# Fitting a helical minibinder to a bacterial coiled coil

How does a small protein grip a set of helices where oily side chains lie among charged and polar ones? Burying hydrocarbon pays, but polar groups that lose their water need new partners. Our target is a bacterial coiled coil domain-containing protein, and our binder has 82 residues and meets it with two helices.

Target sequence: MDSKEAYKQKLNAQIKEWNAQINLLNAKIENKGADMKLKYSKELDALKEKQDDVLQKIKELDESTTENWEKIKVTADQMLSDLKTGLNNAISRLK

Starting binder: SSSSSETEEERRERRRFRRAKRLLLRIHRVFVRIRALGRRLVRAFRDPDSTKAEKRRIKRRIQRAQRRAQRLLQRLIDVIDE

The two are predicted to dock like this:
């Protein structure tokens, strides 16, 4: 399996995991009390800082004239990983 | 002059890279929207005045944003693979 195909498979798997985490989140929050929903909201707020960091990385690409495909890939991976981790953390608060 | 000119291959690669950068920004904006909708959903479940219809509407907006992000990510994969 070459590196391009390996990257595509990794990214597609992360997309599937991300979709599953959002669906689980929607189902769990319906069955939880207000206190647990507050803890969940705090985990989503923590995700905002990571998303702001990703935005800066994207802006750096816009300011560059060099083609850095590796940075494109790393940034996409970071976005999915951050969202997955933030959703996992939020879900863990909902016990 | 050679210092200011591009080959067709260089122009195509530059256009491809710009498309990838634009896709990253669009995907980021959708992910920010998903986070914001998640917070709205939590707020709706904490609000005793919020209706089941409002909660369902927010869930549908999250689902639409998920599908949009997935389509954009697939397009990014295609651009990277060109």
């Amino acid at each position: 399996m070459d590196s391009k195909e390996a990257y595509k498979q990794k990214l597609n798997a992360q997309i599937k995991e991300w979709n599953a985490q959002i669906n689980l989140l929607n189902a769990k929050i319906e069955n939880k009390g207000a206190d647990m929903k507050l803890k969940y909201s705090k985990e989503l707020d923590a995700l905002k800082e990571k998303q702001d960091d990703v935005l800066q990385k994207i802006k750096e690409l816009d300011e560059s004239t060099t083609e850095n495909w590796e940075k494109i890939k790393v940034t996409a991976d970071q976005m999915l990983s951050d969202l997955k981790t933030g959703l996992n953390n939020a879900i863990s608060r909902l016990k | 002059s050679s210092s200011s000119s591009e080959t067709e291959e260089e122009r195509r690669e530059r256009r491809r890279f710009r498309r990838a950068k634009r896709l990253l920004l669009r995907i980021h904006r959708v992910f920010v929207r998903i986070r914001a909708l998640g917070r709205r959903l939590v707020r709706a479940f904490r609000d005793p005045d919020s209706t089941k219809a409002e909660k369902r509407r927010i869930k549908r907006r999250i689902q639409r944003a998920q599908r949009r992000a997935q389509r954009l990510l697939q397009r990014l994969i295609d651009v990277i693979d060109e």

All structures here are models, and every effect on binding is computed from them rather than measured. Each round makes substitutions in the incumbent, the best design so far, and is judged against it.

## E13→D/K21→L/L24→R

What happens when E13→D/K21→L/L24→R rearranges charge along the binder's first helix? We expect a far weaker binder, and no reliable pose emerges. Binder L24 ordinarily nestles among target I58, I72, T75, A76 and M79, where arginine's charge would probably be unwelcome. But binder E13 and K21, which touch target W69 and L61 respectively, change too, so the cause is uncertain.

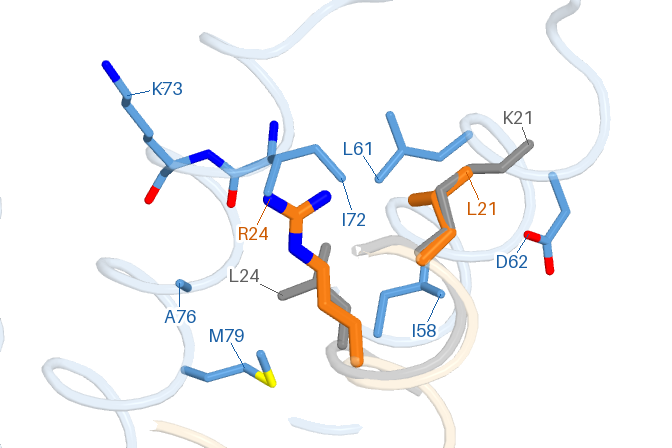
L24→R/K21→L laid onto the earlier pose near target I58, L61, I72 and M79, with old side chains gray, new ones orange and target residues blue. Here and below, any dashes link polar atoms that lie close in one sampled model; the text goes by what most predictions agree on, which may be fewer bonds.

## F45→Y

Does one added hydroxyl, F45→Y, matter? Predicted binding stays about the same. The phenylalanine lies against target I29, E30 and K37, while tyrosine keeps only I29 and finds no hydrogen-bond partner. The starting design remains the incumbent.

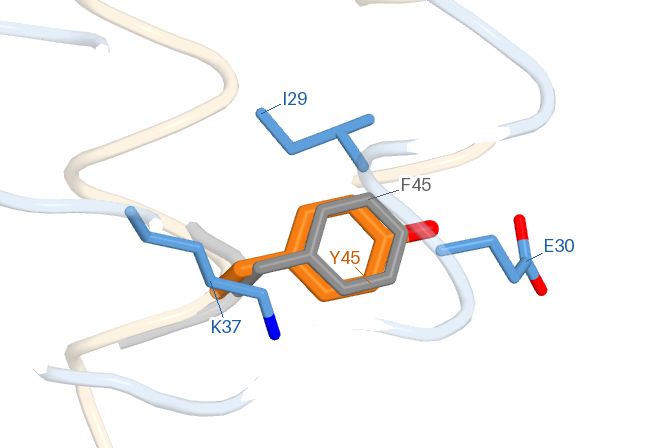
F45→Y beside target I29, E30 and K37.

## F31→L/A36→T/L73→F

What if F31→L/A36→T/L73→F removes a ring from the first helix and adds one to the second? This is expected to be a stronger binder, and it becomes the incumbent. Binder L31 keeps target W18, M79 and a backbone hydrogen bond to Q51, but releases L80 and L83. Binder F73 adds target M79 to I15 and L80, while T36 makes no lasting contact. The two hydrophobic side chains may share the space better, though no substitution can be credited alone.

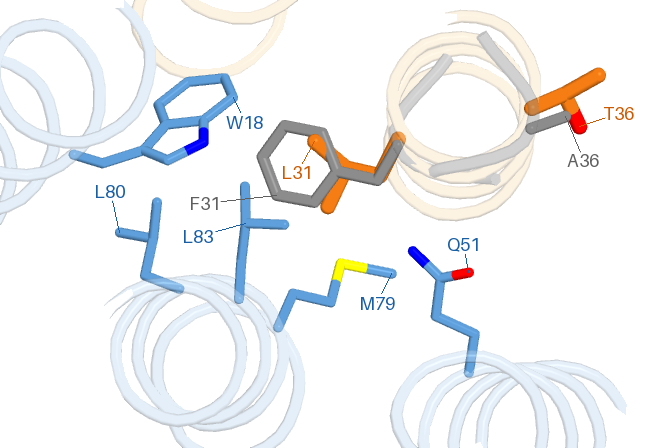
F31→L/A36→T, with target W18, Q51, M79, L80 and L83.

## L31→I/L76→I/I77→M

Are hydrophobic residues interchangeable, as in L31→I/L76→I/I77→M? Here the prediction is a much weaker binder. Binder I31 touches target Q51 and L83 but loses W18, M79 and the backbone hydrogen bond. Binder I76 settles against target I72, and M77 trades target K8 for Y7. Branching close to the backbone may suit position 31 poorly, although its effect is not isolated.

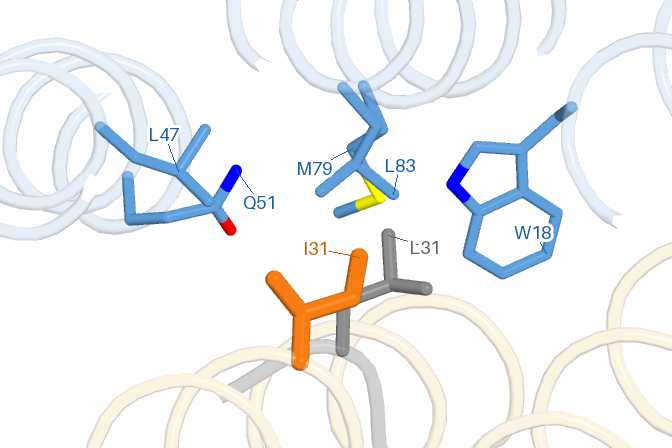
L31→I among target W18, Q51, M79 and L83.

## A20→Y/Q70→T/V79→F

How does A20→Y/Q70→T/V79→F fare, with two new rings? It is expected to bind far more weakly and has no dependable pose. In the incumbent, binder A20 sits against target W69 and I72, V79 grazes W69, and Q70 touches I15. Two rings near the same tryptophan could plausibly crowd it.

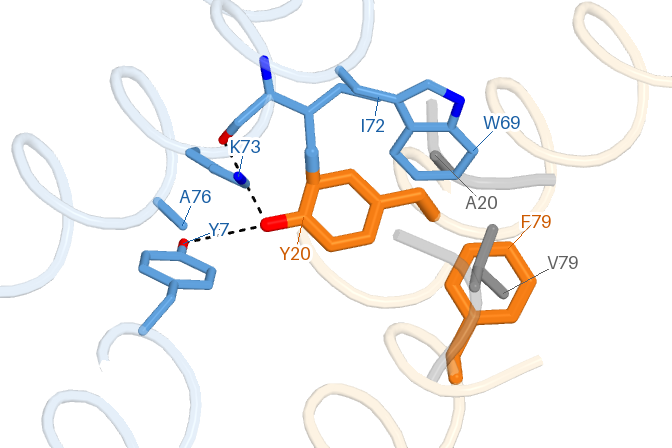
A20→Y/V79→F near target W69, I72 and K73.

## R35→W

Can tryptophan stand in for arginine, as in R35→W? Expected binding falls sharply. Binder R35 lays its chain along target L44, L47 and K48 and hydrogen-bonds to Q51. Tryptophan reaches target L83 and L87 but gives up K48 and Q51, and binder L31 loses its own bond to Q51. The site seems to favor a flexible chain with a polar tip.

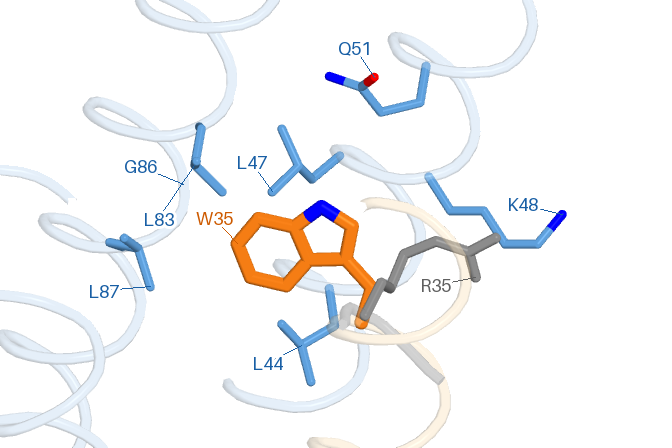
R35→W with target L44, L47, K48, Q51, L83 and L87.

## K21→P/F73→A/I77→F

What follows from changing both helices with K21→P/F73→A/I77→F? A far weaker binder is predicted, with no convincing placement. Proline tends to disrupt a helix, and it replaces a lysine lying on target I58 and L61. Alanine removes the ring that meets target I15, M79 and L80, and phenylalanine adds bulk by target K8 and L11. Any of these could contribute.

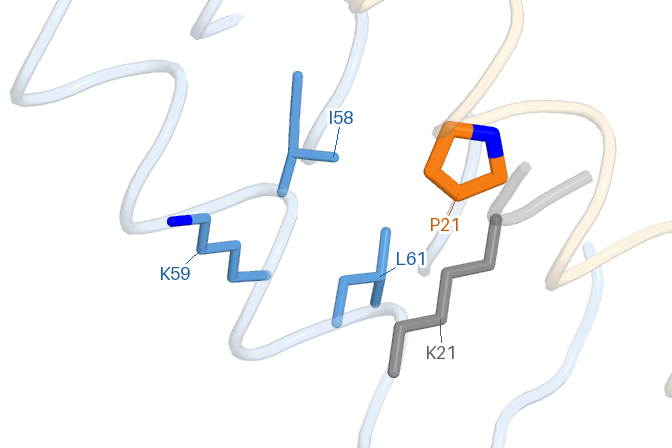
K21→P near target I58, K59 and L61.

## L31→Q

Does L31→Q, an amide of similar size, serve as well as leucine? It is expected to make a much weaker binder, and the model cannot settle on a pose. The leucine touches target W18 and M79, so glutamine would probably lose its water without finding partners. This lone substitution argues for hydrocarbon here.

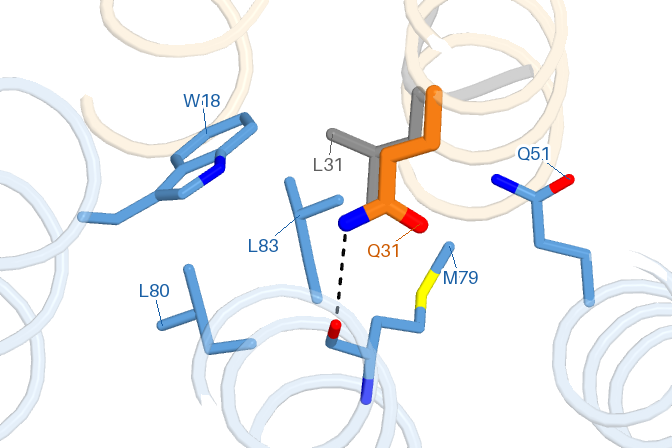
L31→Q among target W18, Q51, M79 and L83.

## F45→Y, revisited

Does F45→Y behave differently in the present incumbent? Again, essentially no change in binding is expected. Tyrosine retains target I29 and E30 but not K37, and binder V32 regains target Q51. Either ring appears acceptable, and phenylalanine stays.

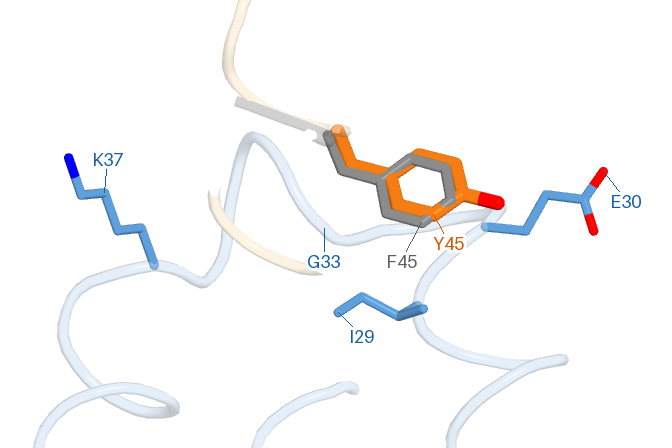
F45→Y beside target I29, E30, G33 and K37.

## G38→L

What does G38→L do by supplying a side chain where there was none? It gives what should be a stronger binder, by prediction, and is carried forward. The glycine only brushes target Y40 and L44, whereas leucine reaches target L25. Nearby, binder V42 gains target I29, although it and binder R46 leave K37. Leucine probably fills a hydrophobic gap, and it may also steady the helix.

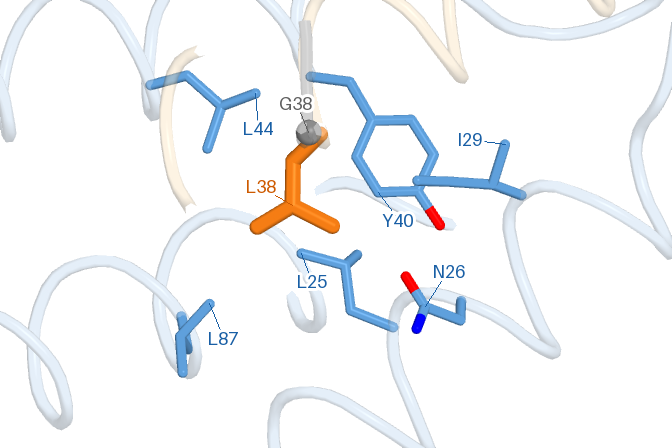
G38→L with target L25, I29, Y40 and L44.

## V42→I/R43→E/F45→Y

And V42→I/R43→E/F45→Y, toward the end of the first helix? Stronger binding is expected, so this becomes the incumbent. Binder I42 keeps target I29 and M36 and adds S41. Binder Y45 gains target M36 but loses a backbone hydrogen bond to A34, and position 43 has no persistent contact before or after. Since tyrosine alone changed little earlier, its companions or the combination may be responsible.

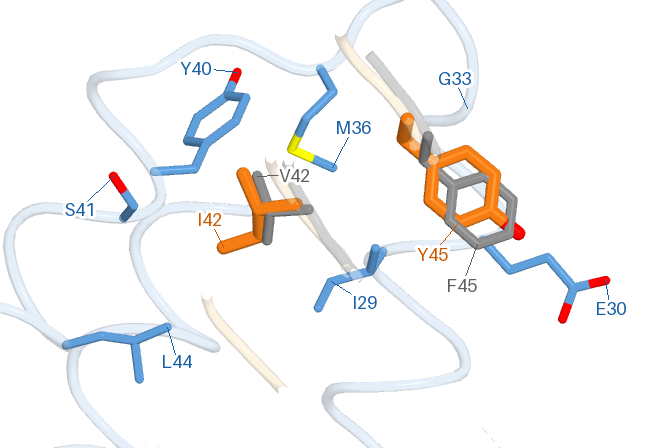
V42→I/F45→Y near target I29, E30, G33, M36 and S41.

## L38→M

How does a longer, unbranched chain compare in L38→M? The result is expected to be a weaker binder. Methionine keeps target L25 and L44 and adds Y40 and L87, but binder I42 and Y45 both lose target M36. Perhaps the extra reach unsettles its neighbors; touching more residues does not guarantee a better fit.

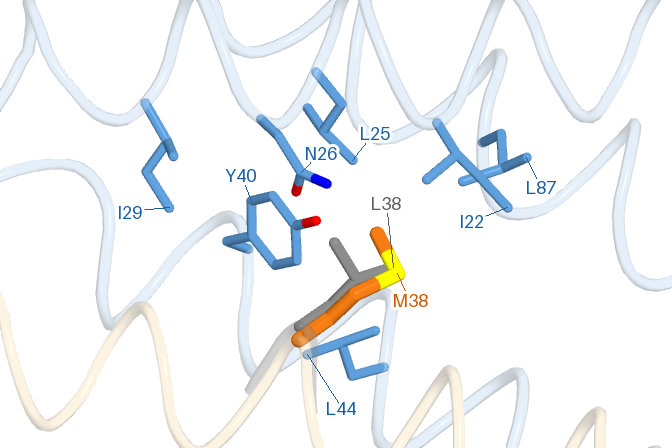
L38→M among target L25, Y40, L44 and L87.

## R18→N/R35→M/Y45→S

What do the smaller side chains of R18→N/R35→M/Y45→S bring? Predicted binding is far weaker. Binder N18 lets go of target E63, and M35 loses target L44 and the Q51 hydrogen bond. Binder S45 hydrogen-bonds to target K37 but abandons I29, G33 and M36. The losses are spread too widely to blame one substitution.

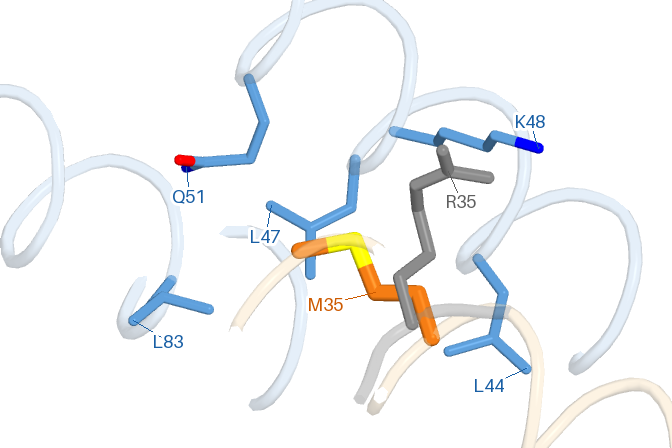
R35→M beside target L44, L47, K48 and Q51.

## R35→I/L38→I/Q74→R

Where does R35→I/L38→I/Q74→R leave us? With a weaker binder, the calculation suggests. Binder I38 adds target I22, and R74 finds no steady partner. Binder I35 preserves arginine's packing but cannot hydrogen-bond to target Q51, and binder L31 loses that bond too. Binder H28 gains bonds to the target's D52 and Q51 backbone, apparently without compensating. Losing the Q51 bond is common to every replacement of binder R35 so far.

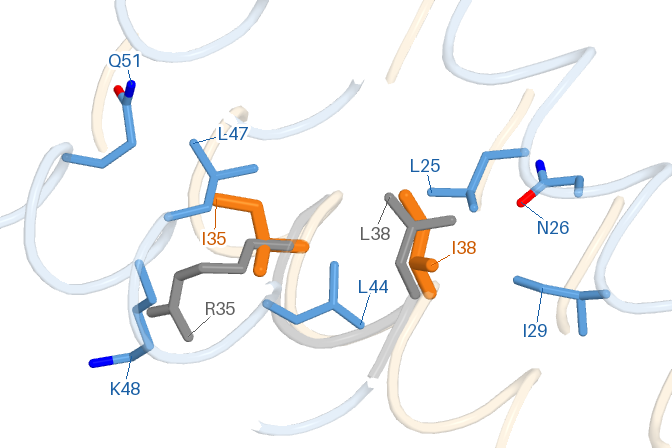
R35→I/L38→I with target L25, L44, L47, K48 and Q51.

## A20→M

Is there room for A20→M? Expected binding is about unchanged, and the incumbent stays. Methionine keeps target I72 but leaves W69, while binder I80 loses I72. The position evidently tolerates a larger, flexible chain without profiting from it.

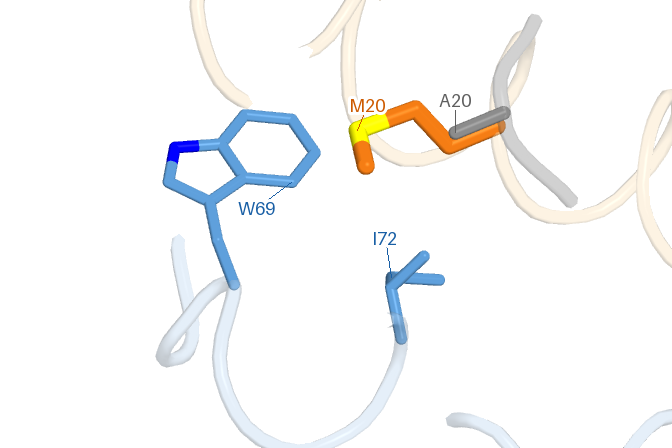
A20→M next to target W69 and I72.

## R16→Y/I34→M/Q66→R

What of R16→Y/I34→M/Q66→R, spread across both helices? We expect a far weaker binder. Binder Y16 still touches target W69, but M34 loses isoleucine's hold on target W18 and I22. Binder R66 rests on target W18 and N19 without glutamine's hydrogen bonds to N19. Both looser packing and lost polar pairing may contribute.

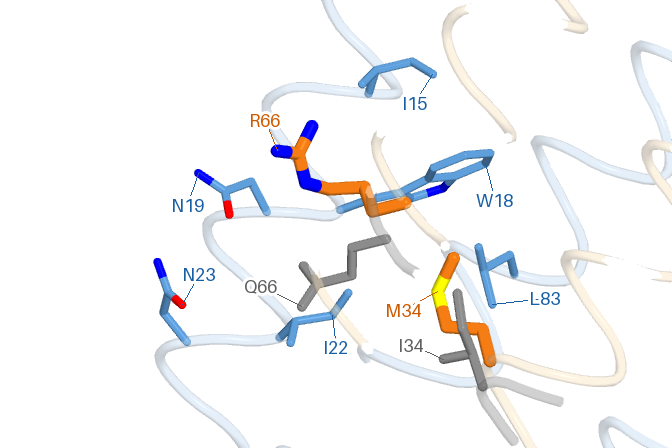
I34→M/Q66→R near target W18, N19, I22 and L83.

## E13→L/L25→Y/Q66→D

How does the interface respond to E13→L/L25→Y/Q66→D? This variant is predicted to bind more weakly. Binder Y25 gains target L55 and a hydrogen bond to D62. However, binder L13 cannot hydrogen-bond to target W69, and the short D66 only skims target N19 and I22. The new bond seemingly fails to repay those lost.

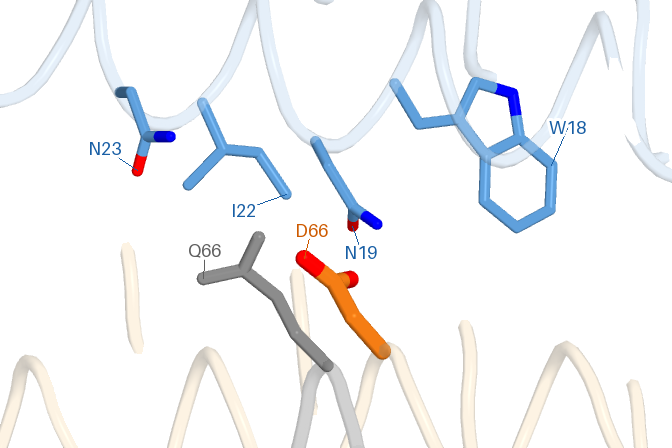
Q66→D beside target W18, N19, I22 and N23.

## What this target asks of a binder

The best design comes from round 11, carries F31→L/A36→T/G38→L/V42→I/R43→E/F45→Y/L73→F, and is expected to be a far stronger binder than the start.

Final binder: SSSSSETEEERRERRRFRRAKRLLLRIHRVLVRIRTLLRRLIEAYRDPDSTKAEKRRIKRRIQRAQRRAQRLFQRLIDVIDE

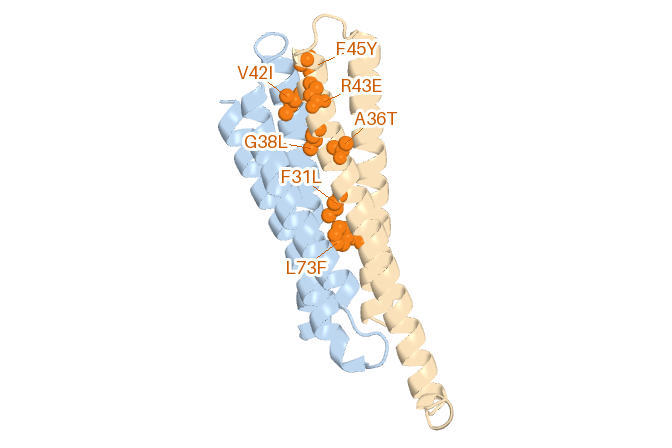
The final complex, with target pale blue, binder pale orange and side chains that differ from the start as orange spheres.

The predictions favor a hydrophobic stripe of well-fitted side chains. Single substitutions support leucine at binder 31, against target M79, and at binder 38, against target L25 and L44. They also support binder R35, which both packs and hydrogen-bonds to target Q51. Either phenylalanine or tyrosine suits binder 45, over target I29.

Combined substitutions point less firmly to binder L24, I34, I42 and F73 for packing, and to binder E13 and Q66 for hydrogen bonds with target W69 and N19. The modelled interface also has salt bridges from binder K21, R39, K59 and D81 to target E63, D45, E30 and K8, respectively.

The predictions discourage polar groups within the stripe, proline in mid-helix, paired new rings around target W69, and trading a hydrogen-bonding side chain for hydrocarbon alone.